Substitutions in a minibinder directed at an ABC transporter domain

The target is an ABC transporter domain-containing protein from the Terrabacteria group, possibly a single domain of it.

Target sequence: MSTSPILEIEALSLATKSNETLVDNVGFSLNKGESLGLVGESGSGKSLTLRAILGLLPHGVRQTGGVIKSEVSSAMVFQDPRGALDPLCPVVKQLAEVVYFRQKVSRKASRVVALELLEMLGLPDSLKRTDRYPSQLSGGQCQRIVIAIALACKPGILLCDEPTTALDVTVQRQIIETIARLQQELGFAMVFVTHNLAVAAAMCSKLAVMKKGQIVEHGNTLNVLQNPQNPYTQMLINSVLPLPELEGSGQLWS

Starting minibinder, 64 residues: PKLNIDFDSPAGRFVQRILAAVFIGDPKDLTIDNAERQLDAMDPDDGEELVRYLQRRYEAYKRR

Here is the predicted structure of the unmutated complex.
Amino acid sequence: MSTSPILEIEALSLATKSNETLVDNVGFSLNKGESLGLVGESGSGKSLTLRAILGLLPHGVRQTGGVIKSEVSSAMVFQDPRGALDPLCPVVKQLAEVVYFRQKVSRKASRVVALELLEMLGLPDSLKRTDRYPSQLSGGQCQRIVIAIALACKPGILLCDEPTTALDVTVQRQIIETIARLQQELGFAMVFVTHNLAVAAAMCSKLAVMKKGQIVEHGNTLNVLQNPQNPYTQMLINSVLPLPELEGSGQLWS
Amino acid sequence: PKLNIDFDSPAGRFVQRILAAVFIGDPKDLTIDNAERQLDAMDPDDGEELVRYLQRRYEAYKRR
Repeated sequence: MSTSPILEIEALSLATKSNETLVDNVGFSLNKGESLGLVGESGSGKSLTLRAILGLLPHGVRQTGGVIKSEVSSAMVFQDPRGALDPLCPVVKQLAEVVYFRQKVSRKASRVVALELLEMLGLPDSLKRTDRYPSQLSGGQCQRIVIAIALACKPGILLCDEPTTALDVTVQRQIIETIARLQQELGFAMVFVTHNLAVAAAMCSKLAVMKKGQIVEHGNTLNVLQNPQNPYTQMLINSVLPLPELEGSGQLWS
Repeated sequence: PKLNIDFDSPAGRFVQRILAAVFIGDPKDLTIDNAERQLDAMDPDDGEELVRYLQRRYEAYKRR
């Protein structure tokens, strides 16, 4: 049985143009179908690590060391779905444009694929007949469109950058469950960035804890939660009392 | 391929969002430099078609 990783990150370092270190010697690997939760406080380097994997670092940030090896393509789901969508373009049209350029199908076929993606994400059938702009959809519906766009490139890795933080709690649960279902159905691996340890524990079989640009703890989720070795990890776990949604059968991963 | 687009203009920001969607990236992260690197990683014919498409949308926007 092959267990070779589809993503390997070795000694990744990112810095500003003035050489301020933002990510320092970060390493981890990911197998097909695995979910890794990348957790830590704001500014710890989590989101920059995702952007490095995607190949789209923000202005003023460059890779200063390390290697990112990926056997598959990646796609990203963003924290602010409305900020990720073109407000002046109907959502089906935006999705179809991505399908067209990423799947190399005809313009007519790209719309058919776009509508199939909407159905997979549980979006209303009315979108097949009536153009809707992002402003005409709920935040949860917009996030489902963003997820559909990410799936349009048939990624081997889904990079989730705090995908529920801008949503209310009920909608957050729905989006989390949708992502988990799609992973089971489509088999993509996942790197799930969040500041919410309970969400990461529910979504991911492995955790990596980031602090000040470094991974300070990494391992199987249950081991990290039950036997944390780093004082920062211990502090994060202790600050989450009780862990809602984890009682009973609460994990969403296999 | 090279992009002849000013991302700081209204027409440029419009096209920036289209291009970010195709690269499955956050529009706020997309610069001319990293966009051109992503285009260079594409099949050359696909990259040229995308650039031509973006330039048409850019010019059409400016005429409004």

The site on the target spans helices (including Arg51, Glu97, Phe101 and Ile149), a strand (Ala75 and Met76) and loops (including Leu56, Phe78 and Leu85 to Leu88). All structures and outcomes here come from computation, not measurement. Each design is compared with the baseline, the best sequence up to that point.

The first design mutates arginine 17 to leucine in binder helix 1. The starting binder cannot be placed reliably on the target, so the arginine's contacts are unknown. Predicted affinity is higher, and this design becomes the baseline. Leu17 rests against target Asp86 and may help seat the helix in this sequence, although that contact does not establish a need for leucine.

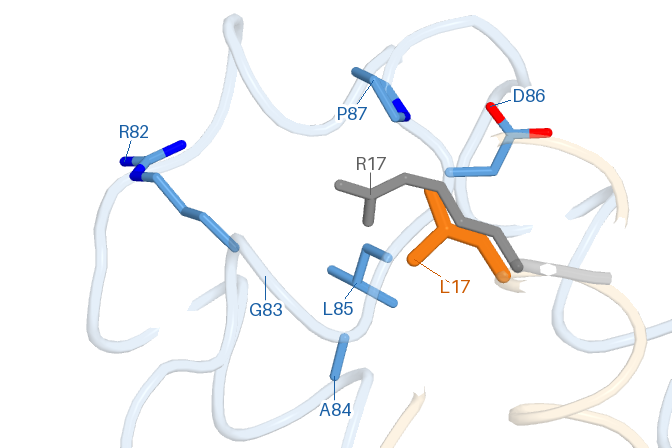
Arginine 17 to leucine near target Arg82 to Pro87, with the old side chain gray, the new one orange and target residues blue. Only one of the repeated predictions is pictured each time, with dashes for its possible hydrogen bonds; a bond that most other predictions lack is treated as absent in the text.

Methionine 42, a binder loop residue with no consistent target contact, is changed to leucine. The design ranks worse and has no dependable binding geometry, so methionine stays. Interface contacts do not explain the loss.

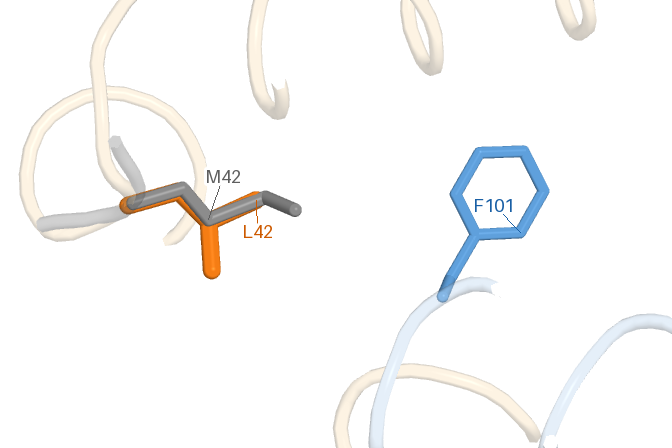
Methionine 42 to leucine, with target Phe101.

Aspartate 26 to tyrosine replaces a binder loop residue that forms a salt bridge with target Arg51 and lies against target Phe78. Predicted affinity is much lower, and the mutation is dropped. The binder's placement becomes uncertain, probably because tyrosine removes the negative charge facing the arginine and adds a bulky ring.

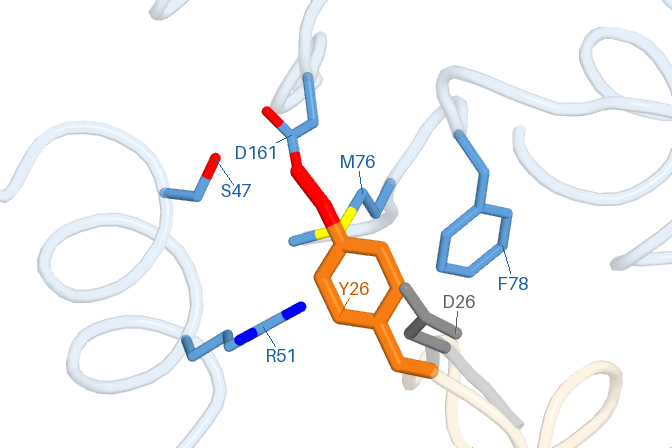
Aspartate 26 to tyrosine, with target Arg51, Met76 and Phe78.

In the same loop, aspartate 29 is mutated to serine. This aspartate also pairs with target Arg51 and touches target Pro58. The mutation is predicted to be deleterious and is not kept. No well-defined complex emerges, suggesting that a short, neutral side chain cannot stand in for the second carboxylate.

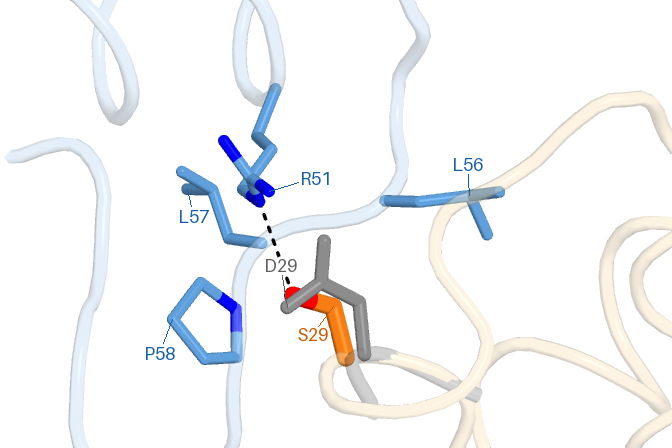
Aspartate 29 to serine, with target Arg51 and Leu56 to Pro58.

The next design combines isoleucine 24 to aspartate, in that loop, with glutamine 38 to leucine, in helix 2. Ile24 sits against target Ala75, Ile149, Ala150 and Cys153, while Gln38 only grazes target Leu56. The pair ranks worse and is discarded. Its placement is unreliable; burying a charge among nonpolar residues is a plausible cause, but neither mutation is tested alone.

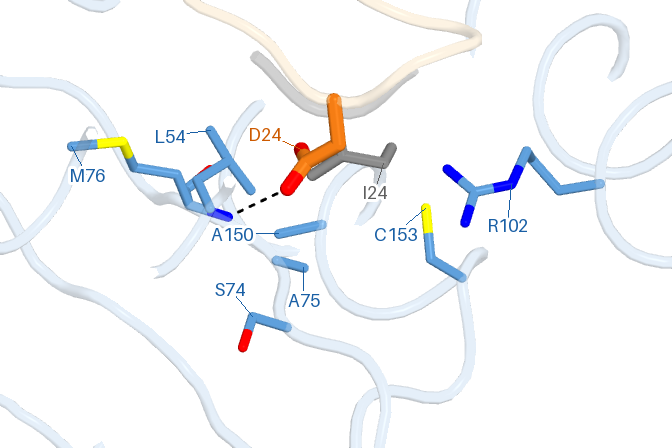
Isoleucine 24 to aspartate, with target Ala75, Met76, Ala150 and Cys153.

Phenylalanine 14 to proline alters a helix 1 residue that contacts target Pro87 and Leu88. The design ranks better and becomes the baseline. Pro14 retains the Leu88 contact, and binder Leu30 now reaches target Leu56. Proline is often tolerated near the start of a helix, and its rigidity may favor a better seating here.

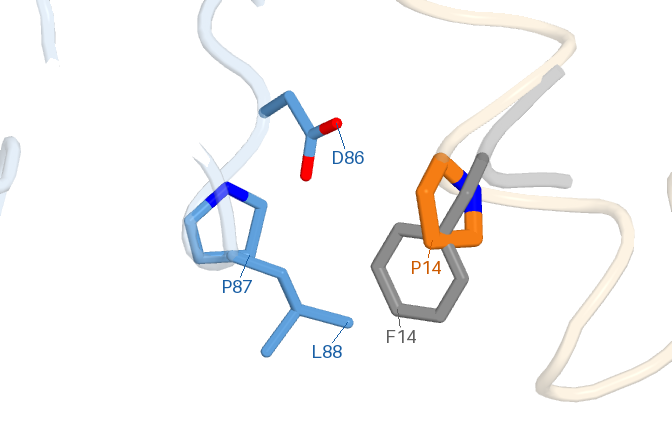
Phenylalanine 14 to proline, with target Asp86, Pro87 and Leu88.

Proline 27, a binder loop residue lying against target Phe78 and Ala84, is mutated to isoleucine. This is predicted to be strongly deleterious, and proline is retained. The complex is no longer well defined. Proline's constrained backbone may hold the neighboring aspartates toward target Arg51.

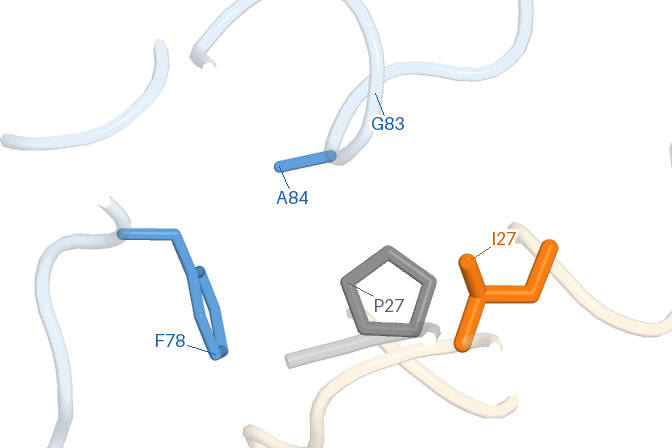
Proline 27 to isoleucine, with target Phe78, Gly83 and Ala84.

In binder helix 3, tyrosine 53 to phenylalanine removes the hydroxyl from a ring that contacts target Glu97 and Phe101. Predicted affinity is much higher, and the mutation joins the baseline. The ring keeps both partners, while binder Leu17 and Val22 gain contacts with target Leu85 and Val98, respectively. Against this, binder Ile24 loses a backbone hydrogen bond to target Met76, and target Arg51 loses its packing with binder Asp29 and comes near the like-charged binder Lys28. The hydroxyl may have been costly to bury, though the contacts alone do not explain so large a gain.

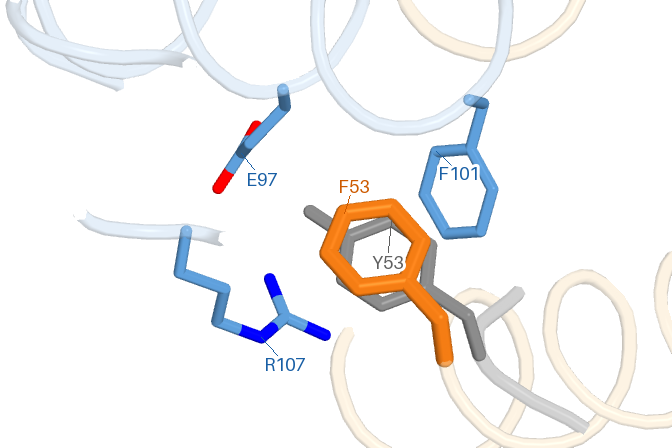
Tyrosine 53 to phenylalanine, with target Glu97, Phe101 and Arg107.

Two helix 1 mutations come together: leucine 17 to phenylalanine and alanine 21 to valine. Leu17 contacts target Leu85 and Asp86, and Ala21 lightly brushes target Val98 and Ile149. The design ranks far worse, leaving the baseline unchanged. It cannot be positioned with confidence, perhaps because extra bulk at one or both positions holds the helix off the surface.

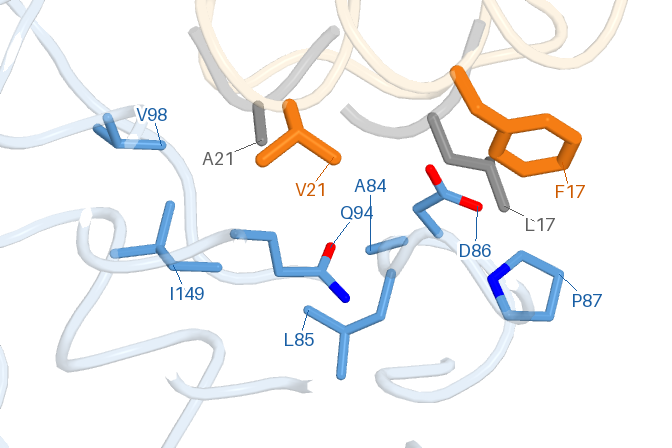
Leucine 17 to phenylalanine and alanine 21 to valine, with target Leu85, Asp86, Val98 and Ile149.

Glycine 47 to alanine adds a methyl group at a helix 3 position with no persistent target contact. Predicted affinity is lower, so glycine stays. Alanine makes no lasting contact either, but binder Arg57 loses a salt bridge to target Asp86, which could reflect a small shift of the helix.

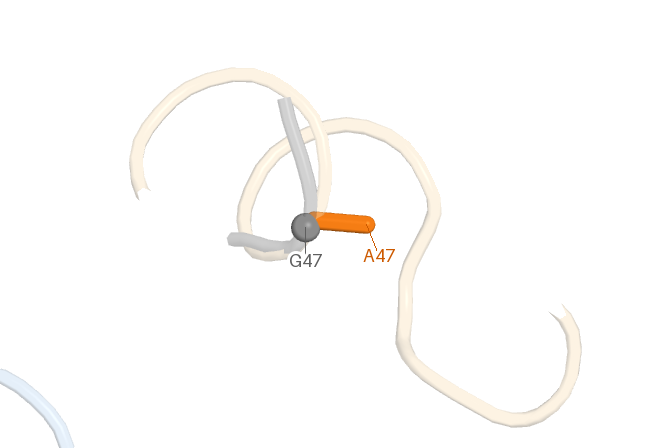
Glycine 47 to alanine, with no target residue near enough to draw.

Leucine 17 to alanine shortens the binder side chain that meets target Leu85 and Asp86. The mutation is predicted to be neutral and is not carried forward. Ala17 still touches Leu85, while binder Pro14 picks up target Pro87 and binder Pro27 picks up target Ala84. These contacts may compensate, or leucine's bulk may matter little here.

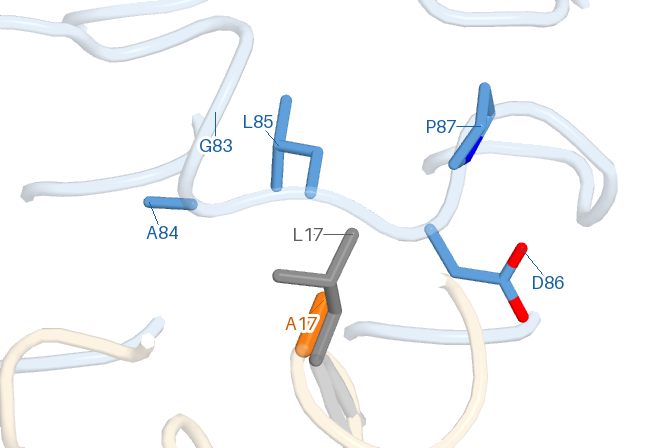
Leucine 17 to alanine, with target Gly83 to Pro87.

Isoleucine 18 to serine, in helix 1, is paired with isoleucine 24 to glycine. Ile18 contacts target Gln94, and Ile24 contacts target Ala75, Ile149 and Cys153. The pair is predicted to be beneficial, and both enter the baseline. Ser18 only skims target Asp86, while Gly24 restores the backbone hydrogen bond to target Met76. Binder Leu17, Val22 and Pro27 gain target Ala84, Arg102 and Phe78, respectively, although binder Val22 and Asp29 lose target Val98 and Leu56. Binder Lys28 also moves away from target Arg51. Glycine may let the loop approach the target strand more closely, but the two mutations' contributions cannot be separated.

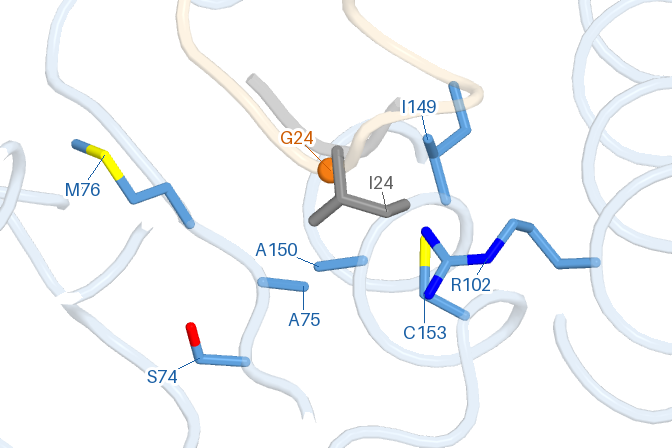
Isoleucine 24 to glycine, with target Ala75, Met76, Ile149 and Cys153.

Glycine 24, with its backbone bond to target Met76, is next mutated to tryptophan. The design ranks far worse and is set aside. Trp24 contacts target Ser74, Ala75, Arg102, Ile149 and Cys153 and hydrogen bonds to the Ile149 backbone. However, the Met76 bond disappears, as does the packing of binder Val22, Pro27 and Asp29 against target Arg102, Phe78 and Arg51, respectively. The large ring appears to win its own contacts by displacing the surrounding loop.

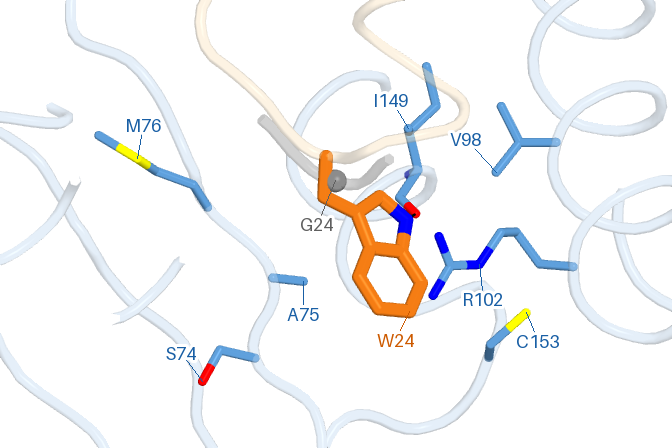
Glycine 24 to tryptophan, with target Ser74 to Met76, Arg102, Ile149 and Cys153.

Leucine 17 to arginine restores the starting residue at a position now touching target Ala84, Leu85 and Asp86. Predicted affinity is about the same, and the baseline keeps leucine. Arg17 hydrogen bonds to the backbone of target Arg82, Gly83 and Leu85 and lies along that segment, while binder Pro14 gains target Pro87. These polar bonds may substitute for leucine's packing, so its earlier advantage seems to depend on the surrounding sequence.

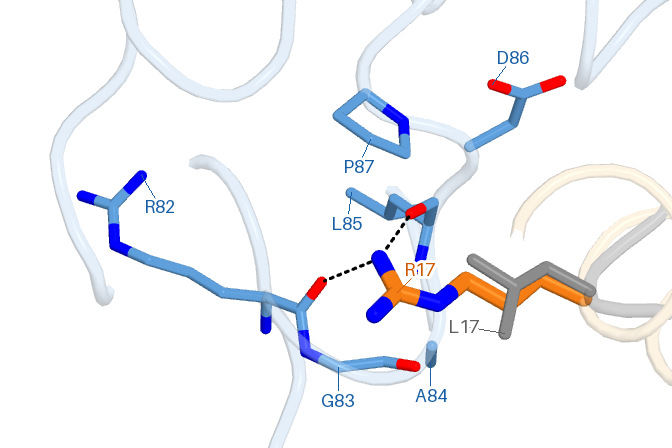
Leucine 17 to arginine, with target Arg82 to Pro87.

Proline 27 to valine is combined with tyrosine 61 to isoleucine in helix 3. Pro27 contacts target Phe78 and Ala84; Tyr61 hydrogen bonds to target Asp86 and rests on it and target Leu88. The design ranks worse, and neither mutation is kept. Val27 makes only glancing contact with target Gly83, and Ile61 has no stable partner. Either loss could account for the result.

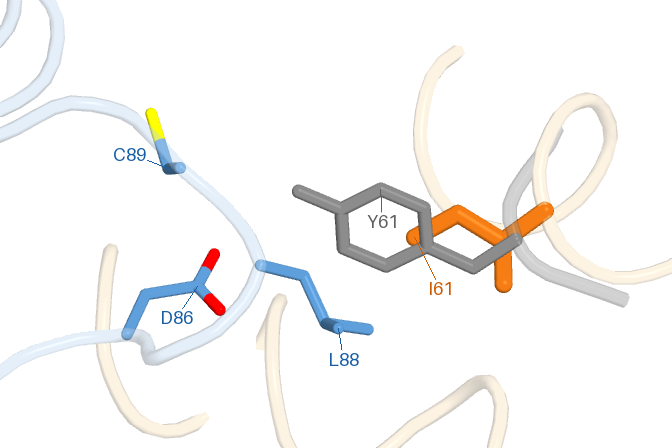
Tyrosine 61 to isoleucine, with target Asp86, Leu88 and Cys89.

The best design overall carries phenylalanine 14 to proline, arginine 17 to leucine, isoleucine 18 to serine, isoleucine 24 to glycine and tyrosine 53 to phenylalanine. It ranks far better than the start, and its interface is predicted with confidence.

Final sequence: PKLNIDFDSPAGRPVQLSLAAVFGGDPKDLTIDNAERQLDAMDPDDGEELVRFLQRRYEAYKRR

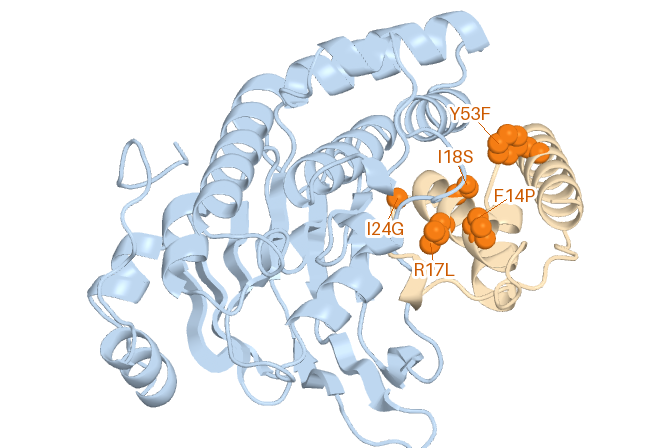
The whole final complex, with the target pale blue, the binder pale orange and side chains that differ from the start as orange spheres.

The predictions favor a binder loop that presents Asp26 and Asp29 to target Arg51, sets Pro27 against target Phe78 and Ala84, and bonds through its backbone to target Met76. Glycine suits position 24, at least alongside Ser18. In helix 1, proline is preferred to phenylalanine at 14, while position 17 accepts leucine and, in some backgrounds, alanine or arginine. Helix 3 is best served by a nonpolar ring at 53 against target Glu97 and Phe101, and probably by Tyr61 at target Asp86. Its modelled salt bridges, from Asp46 to target Lys104 and Arg57 to target Glu97, are untested by mutation.

The predictions disfavor removing either loop aspartate, replacing Pro27 with a branched residue, or placing tryptophan at 24. Paired mutations also caution against negative charge at 24 and added bulk at 17 and 21. Binder Met42 and Gly47 are best retained, even though neither makes consistent contact with the target.